The nanobody described here covered a patch of β-strands on an HTH MarR-type domain-containing protein from Streptosporangiales, along with a neighbouring loop and the start of a helix. The patch offered small hydrophobic side chains, an exposed strand edge, and positive charge from a lysine and an arginine.

Target sequence: MTRGAQTRPGQGRARAYHRDVTTPSSAEPAVWRTLLRAQVLISRRLQALLLAEHDLALGSYEVLRHLGESPNGKLRMNDLADRVLLSRSGLTRLVDRMQREGLVARASCASDARGLFAVLTPAGRARLDAATPTYQQAVREYLLSRLDQDDLEQFGVILDKLADEPACVP

Starting nanobody: EVQLVESGGGLVQPGGSLTLSCAASGFTFSTYTMAWYRQAPGKKRELVAFIDPDDLIAYMDSVKGRFTISRDNAKNSVYLQMNSLRAEDTAVYYCAAYNFSSGKDSWGQGTLVTVSS

Backbone model:
């Protein structure tokens, strides 16, 4: 006894019609949903670990990391907002909190008060350095424990395609 | 050898002024962030102000408008002008030098500031 397939004309039969690169296959929604879910789950695990071991939210760690990666431990507020993927108002609230904790300071040049920077303090650098091994180990456990070397290399290639500008619009 | 020597501390009445100085040697002064920290009895050491190699300046909120940090690269010195002093400003003040690229910091021995009537 074979189950009858219910298919509408024009769907689920891509090989019976012309190639239609704009019509998603049945696997494409699952891939997108899994990507979103993976990002959320990994971020939640990192957040929980950083809070438990360092009393440091993931967002605060990301601010510290981007400042630490800059050549002089400082970034203009707009540049920092772009790097941490926050609105300027969202970053302002985060930096205000981090400044009250002594991890970041807002600084200005005396000759140009409009040139506001976020600057990593010595305490913030110490906090970044203390938390980075935890963060790196967590990324290893959450990402690398599930991927062999070939998986990781292919994943990097795939992510680079996603980060590039799209080809011509169909 | 890195050396930081603070001076200018002392006893002053509320509302008074002091200027702290820190003479530095043993490193390329112009490439370091210079800072003042303070530590009141029984409290954690806290950042008061810093000035980086590009003359970017930050202050803790409680001293903004009252304290001014400056540096003189020709004299390898950093200063803290403290005006409108209050009892809560009483602390040992430390000069610190920090190079962001190397992550190294150095500290002076501290100078005591007492604000008391």
């Amino acid at each position: 006894m074979t189950r009858g397939a219910q298919t509408r004309p024009g769907q689920g039969r891509a090989r019976a019609y012309h190639r239609d690169v704009t019509t998603p296959s049945s696997a494409e929604p699952a891939v997108w949903r899994t990507l979103l879910r993976a990002q959320v789950l990994i971020s939640r695990r990192l957040q929980a670990l950083l809070l438990a071991e360092h009393d440091l939210a993931l967002g605060s760690y990301e601010v510290l990391r981007h400042l630490g990666e800059s050549p002089n431990g400082k970034l203009r507020m707009n540049d920092l907002a772009d790097r941490v993927l926050l609105s300027r108002s969202g970053l302002t609230r985060l930096v205000d909190r981090m400044q009250r904790e002594g991890l970041v300071a807002r600084a200005s040049c005396a000759s140009d008060a409009r040139g506001l920077f976020a600057v990593l303090t010595p305490a913030g650098r110490a906090r970044l350095d203390a938390a980075t091994p935890t963060y790196q180990q967590a990324v290893r456990e959450y990402l690398l424990s599930r991927l062999d070397q070939d998986d990781l290399e292919q994943f990097g290639v795939i992510l680079d395609k996603l980060a590039d500008e799209p080809a011509c619009v169909p | 050898e890195v050396q930081l020597v603070e001076s200018g501390g002392g006893l002053v009445q509320p509302g008074g002024s002091l200027t702290l100085s820190c003479a530095a040697s043993g490193f390329t002064f112009s490439t370091y962030t210079m800072a003042w920290y303070r530590q009141a009895p029984g409290k954690k050491r806290e950042l008061v102000a810093f000035i980086d190699p590009d003359d970017l300046i930050a202050y803790m909120d409680s001293v903004k408008g009252r304290f001014t940090i400056s540096r003189d690269n020709a004299k390898n010195s950093v200063y803290l002008q403290m005006n409108s002093l209050r009892a809560e400003d009483t602390a040992v003040y430390y000069c610190a030098a920090y190079n962001f690229s190397s992550g190294k910091d150095s500290w002076g021995q501290g100078t005591l500031v007492t604000v008391s009537s």

All structures and outcomes below are predictions, with no measured affinities behind them. Residues are numbered sequentially along each chain, not by an antibody scheme. Every mutation was made in the nanobody, and each mutant was compared with the template, the best design up to that point.

## Asp52→Ser/Asp54→Asn/Tyr98→Arg

In CDR2, Asp52 and Asp54 formed salt bridges with the target's Lys74, while Tyr98 in CDR3 rested on its Pro122. This mutant came out far behind in the prediction, with no reliable placement on the target. Losing both charges beside the lysine was a plausible cause, though the new arginine may have contributed.

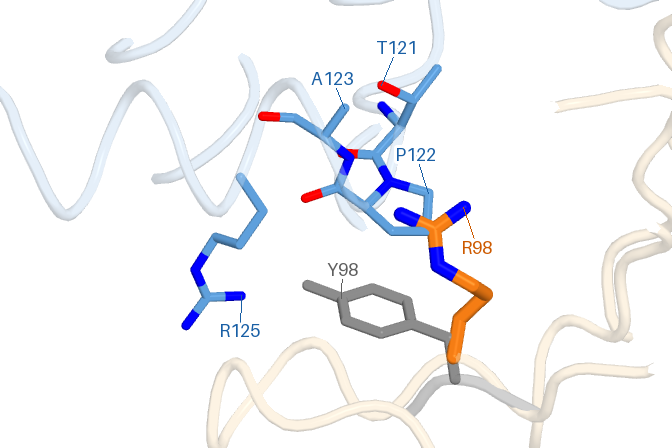
Tyr98→Arg laid onto the template's pose, with the old side chain gray, the new one orange, and target residues including Pro122 and Arg125 blue. Dashes in these pictures mark polar contacts in a single prediction; the text counts only contacts that most of the models share.

## Ala58→Gly

Ala58 in CDR2 sat against the target's Ala107. Glycine outperformed it in silico and entered the template. It only grazed target Arg106 and Ala107, so dropping the methyl group may have let the nanobody settle more comfortably against the strand.

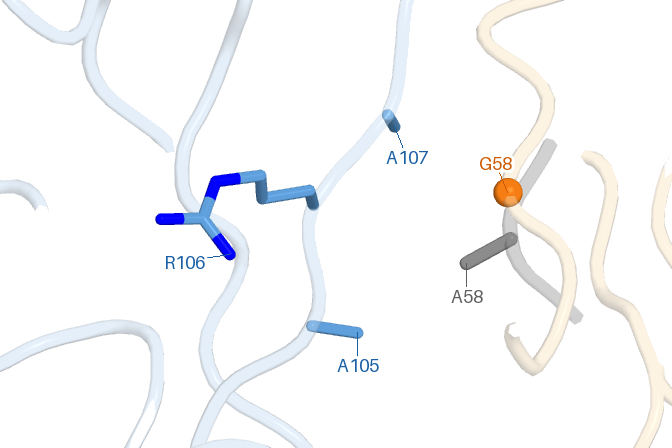
Ala58→Gly beside target Ala105, Arg106 and Ala107.

## Asp55→Tyr/Gly58→Asp/Tyr98→Ile

Asp55 in CDR2 brushed target Ser108, Cys109 and Ala110, Gly58 lay near Ala107, and Tyr98 covered Pro122. By the model, this combination was far less likely to bind, and no convincing complex emerged. Crowding at position 58 was one possible reason, but the three effects could not be separated.

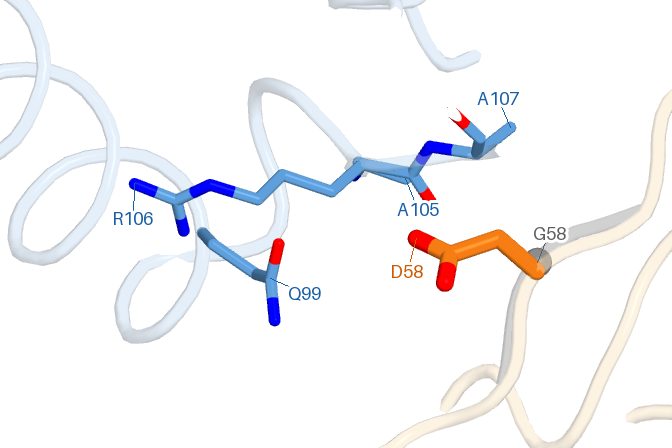
Gly58→Asp laid onto the template's pose, near target Gln99, Arg106 and Ala107.

## Phe100→His

Phe100 in CDR3 lay across the target's Pro71, Asn72 and Gly73, and its backbone hydrogen-bonded to Arg125. Histidine came out about level and was not kept. It met target Asn72, Gly73 and Leu120, suggesting that another flat ring could cover this loop.

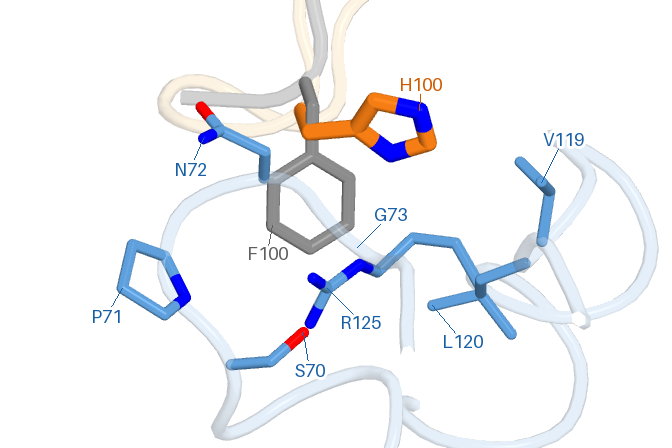
Phe100→His among target Pro71, Asn72, Gly73 and Leu120.

## Leu56→Met

Leu56 in CDR2 nestled against target Ala107, Ser108, Cys109 and Phe117. The prediction hardly moved, and leucine stayed. Methionine reached the same residues, as might be expected of a similarly sized hydrophobic side chain.

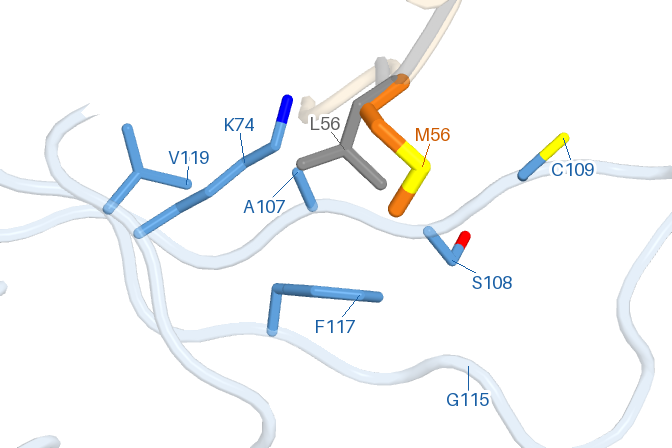
Leu56→Met with target Ala107, Ser108, Cys109 and Phe117.

## Leu56→Gln

The same leucine, beside target Cys109 and Phe117, next became glutamine. The mutant underperformed by a wide margin in silico and had no dependable pose. Glutamine is about as long as methionine, so its polar amide was the likelier problem on this greasy patch.

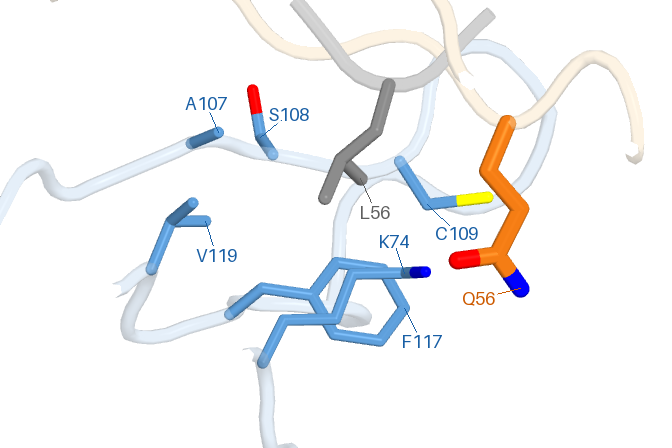
Leu56→Gln near target Lys74, Cys109 and Phe117.

## Gly103→Asn

Gly103 in CDR3 made only glancing contact with Arg125 on the target's helix. Asparagine came out ahead in the prediction and joined Gly58 in the template. Its side chain lay against Arg125, probably supporting the long arginine where glycine had little to offer.

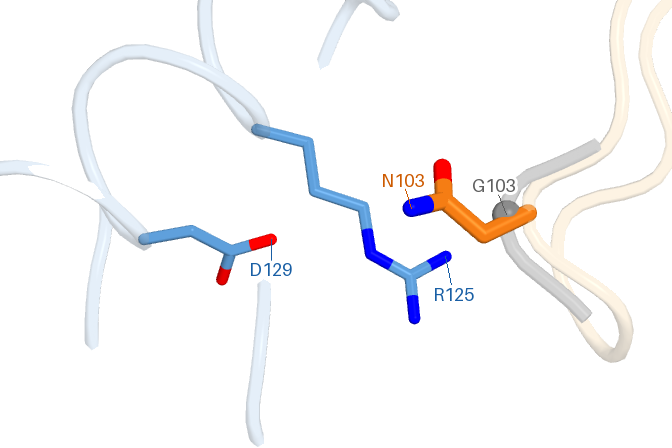
Gly103→Asn beside target Arg125 and Asp129.

## Asp54→Ser/Asp55→Gly/Gly58→Arg

Asp54 paired with target Lys74, while Asp55 and Gly58 skimmed the stretch from Arg106 to Ala110. The model judged this mutant much less likely to bind and could not place it with confidence. A lost salt bridge or a bulky arginine against the strand could each have been responsible.

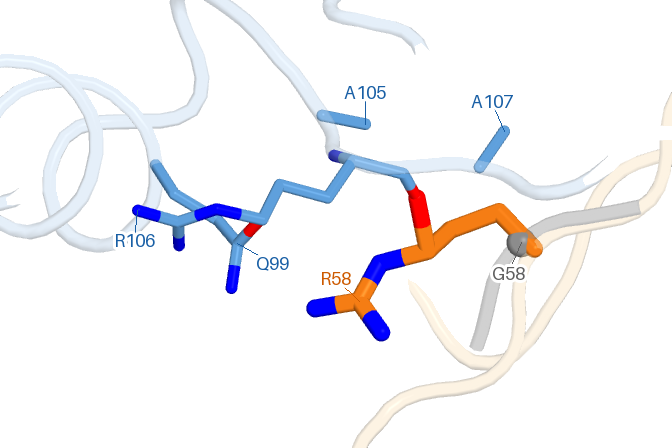
Gly58→Arg near target Gln99, Arg106 and Ala107.

## Asp55→Gly/Phe100→Tyr/Asn103→Gly

Asp55 lightly touched the target around Cys109, Phe100 contacted Asn72, Gly73 and Arg125, and Asn103 leaned on Arg125. Together the mutations underperformed in silico. Gly55 kept the light contacts, and Tyr100 added a hydrogen bond to the backbone of target Gly68. However, Gly103 scarcely reached Arg125, and the template's hydrogen bond from Tyr98 to that arginine disappeared. Those losses may have outweighed the gain.

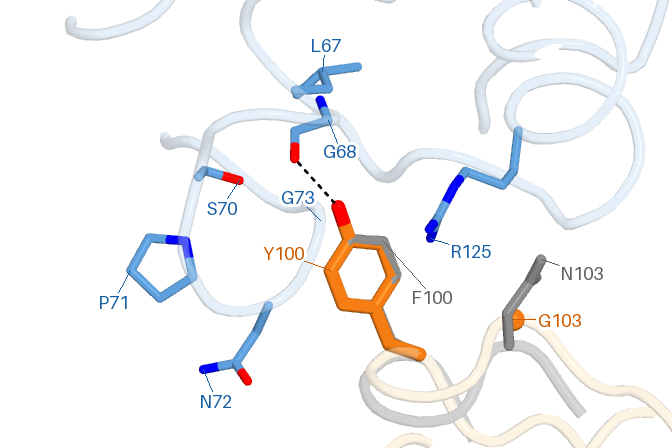
Phe100→Tyr/Asn103→Gly with target Gly68, Asn72, Gly73 and Arg125.

## Gly58→Ala/Tyr98→Phe/Asn103→Ser

Gly58 faced target Ala107, Tyr98 touched Pro122 and hydrogen-bonded to Arg125, and Asn103 flanked that arginine. The prediction put this mutant far behind. Ala58 pressed on Ala107, Phe98 retained Pro122, and the nanobody's Phe100 picked up target Gly68 and Leu120. But Phe98 had no hydroxyl for Arg125, which Ser103 hardly touched. A looser hold on the arginine probably compounded the return of the methyl at 58.

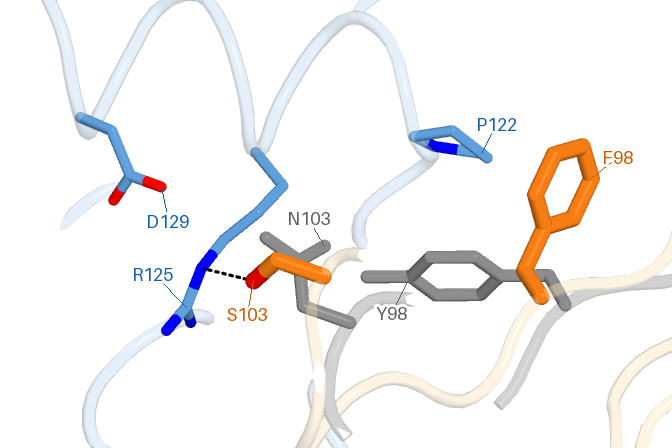
Tyr98→Phe/Asn103→Ser with target Pro122, Arg125 and Asp129.

## Thr31→Ser

Thr31 in CDR1 had no lasting contact with the target. The mutant tied with the template in silico and was set aside. Serine made no steady contact either, which probably explained the indifference.

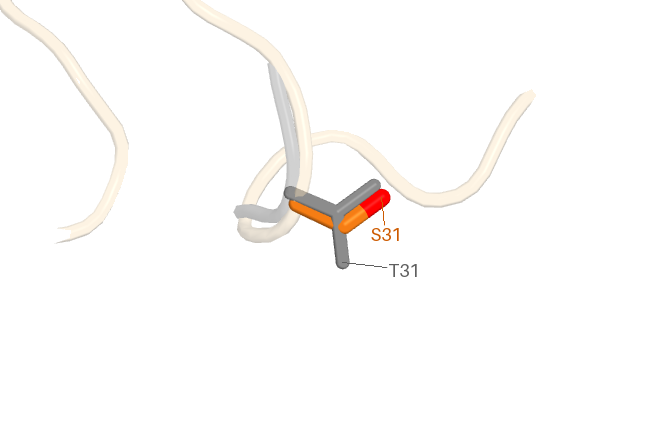
Thr31→Ser, with no target residue close enough to draw.

## Ser101→Pro

Ser101 in CDR3 did not consistently touch the target. With proline, the nanobody was about as likely to bind, by the model, so the template stood. The ring just brushed target Arg125, apparently too lightly to matter.

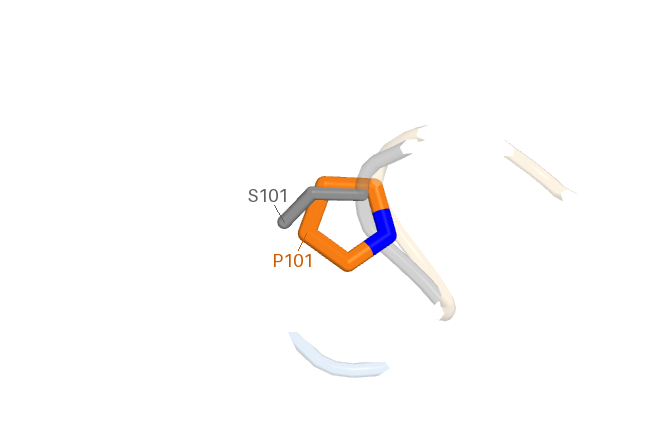
Ser101→Pro, with no target residue within drawing distance.

## Leu56→His

Leu56 still covered target Ala107, Ser108, Cys109 and Phe117. Histidine performed about equally in silico and was not adopted. It kept all but the Ala107 contact and hydrogen-bonded to target Lys74. Although polar, its flat ring may have supplied a packing surface that glutamine lacked.

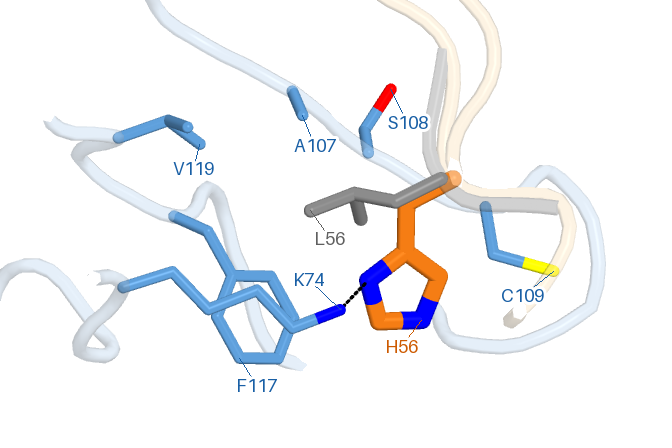
Leu56→His with target Lys74, Ser108, Cys109 and Phe117.

## Leu56→Thr

Threonine then replaced the leucine on that patch around target Phe117. It fell far behind in the prediction, leaving no trustworthy pose to inspect. Short, branched and polar, it probably could not fill the space that leucine, methionine and histidine occupied.

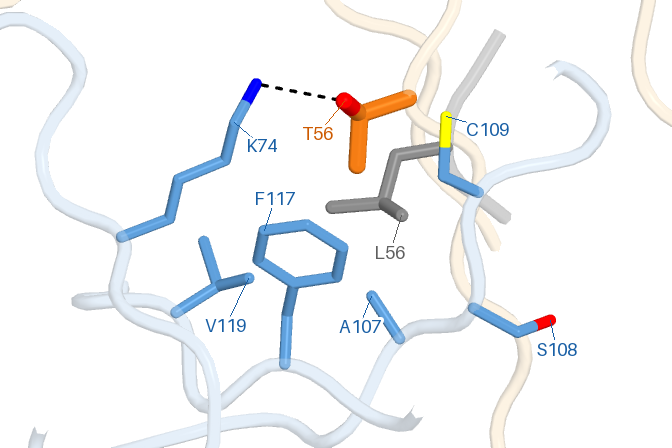
Leu56→Thr near target Ala107, Cys109 and Phe117.

## Asp52→Glu

Asp52 was a salt-bridge partner of target Lys74. Lengthening it made the nanobody less likely to bind, by the model. Glutamate kept the bridge, so the contacts did not explain the result, though the extra methylene may have fitted awkwardly.

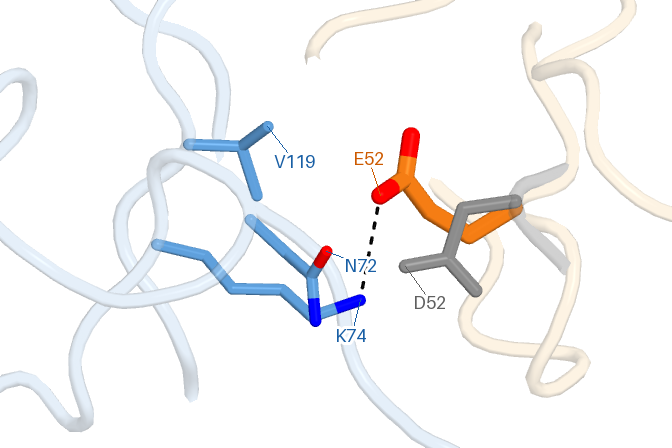
Asp52→Glu with target Asn72, Lys74 and Val119.

## Asn103→Ser

Asn103, resting on target Arg125, was now changed alone. Serine underperformed in silico. It made its own hydrogen bond to Arg125, and the nanobody's Phe100 gained contact with target Leu120, but the bond from Tyr98 to the arginine was lost. Asparagine may have held Arg125 where the tyrosine could reach it.

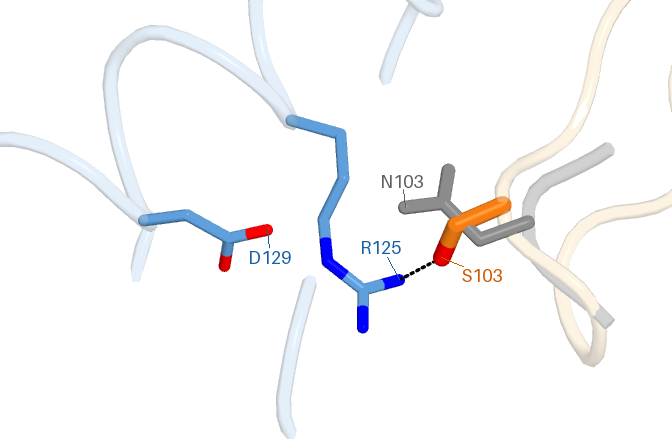
Asn103→Ser beside target Arg125 and Asp129.

## Asn99→His/Ser101→Pro/Asp105→Leu

None of these CDR3 residues had a steady partner on the target. The mutant came out ahead in the prediction, and all three mutations entered the template. Leu105 settled against target Pro122, Pro101 grazed Arg125, and His99 remained unengaged. Since proline alone had changed little, the new hydrophobic contact was an appealing explanation, although no mutant isolated it.

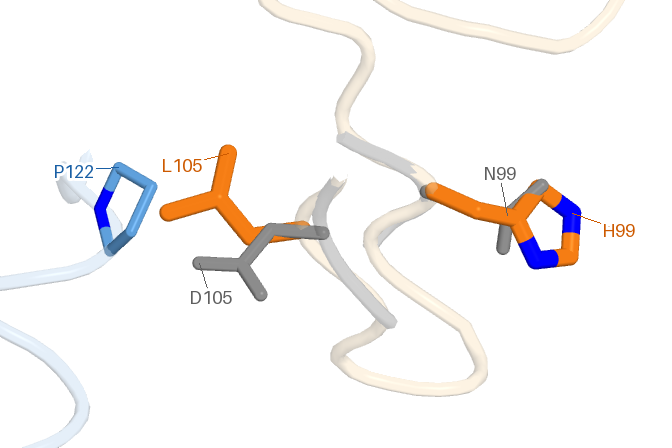
Asn99→His/Asp105→Leu with target Pro122.

## Ile57→Thr/Ser102→Pro/Asn103→Ser

Ile57 in CDR2 shared a backbone hydrogen bond with target Ser108, Ser102 had no regular contact, and Asn103 supported Arg125. The prediction placed this mutant behind the template. Thr57 preserved the backbone bond and Pro102 met target Pro122 and Arg125, but Ser103 lost touch, and both Tyr98 and Phe100 gave up their hydrogen bonds to the arginine. The new packing apparently did not make up for that network.

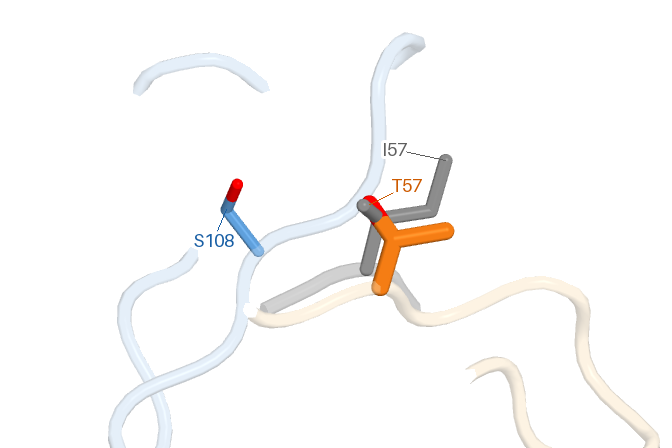
Ile57→Thr beside target Ser108.

## The resulting design

The best design carried Ala58→Gly/Asn99→His/Ser101→Pro/Gly103→Asn/Asp105→Leu. It far outperformed the starting nanobody in silico, with a confidently predicted interface.

Final nanobody: EVQLVESGGGLVQPGGSLTLSCAASGFTFSTYTMAWYRQAPGKKRELVAFIDPDDLIGYMDSVKGRFTISRDNAKNSVYLQMNSLRAEDTAVYYCAAYHFPSNKLSWGQGTLVTVSS

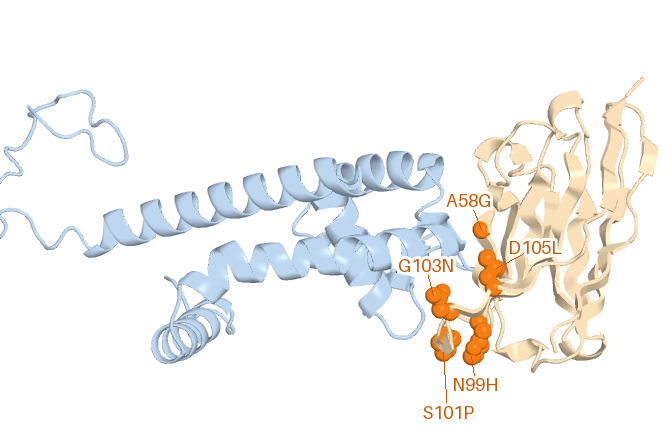
The final complex, with the target pale blue, the nanobody pale orange, and side chains that differ from the start as orange spheres.

In CDR2, the predictions favored aspartates at 52 and 54 facing the target's Lys74, glycine at 58 against the strand, and a sizeable hydrophobic chain or flat ring at 56 (leucine, methionine or histidine). The nanobody's Phe50, never varied, covered target Ala105, Ala107 and Val119, while the backbone of Ile57 paired with target Ser108.

In CDR3, they favored a ring at 100 over the target's Asn72 and Gly73, Tyr98 and Asn103 together around its Arg125, and probably leucine at 105 against its Pro122.

The choices to avoid, by the model, were glutamine or threonine at 56, glutamate at 52, and glycine or serine at 103. Combined mutants also cautioned, less directly, against removing the acids near Lys74, adding bulk at 58 or replacing Tyr98. New contacts never paid off in the predictions when that tyrosine's hydrogen bond to Arg125 was lost.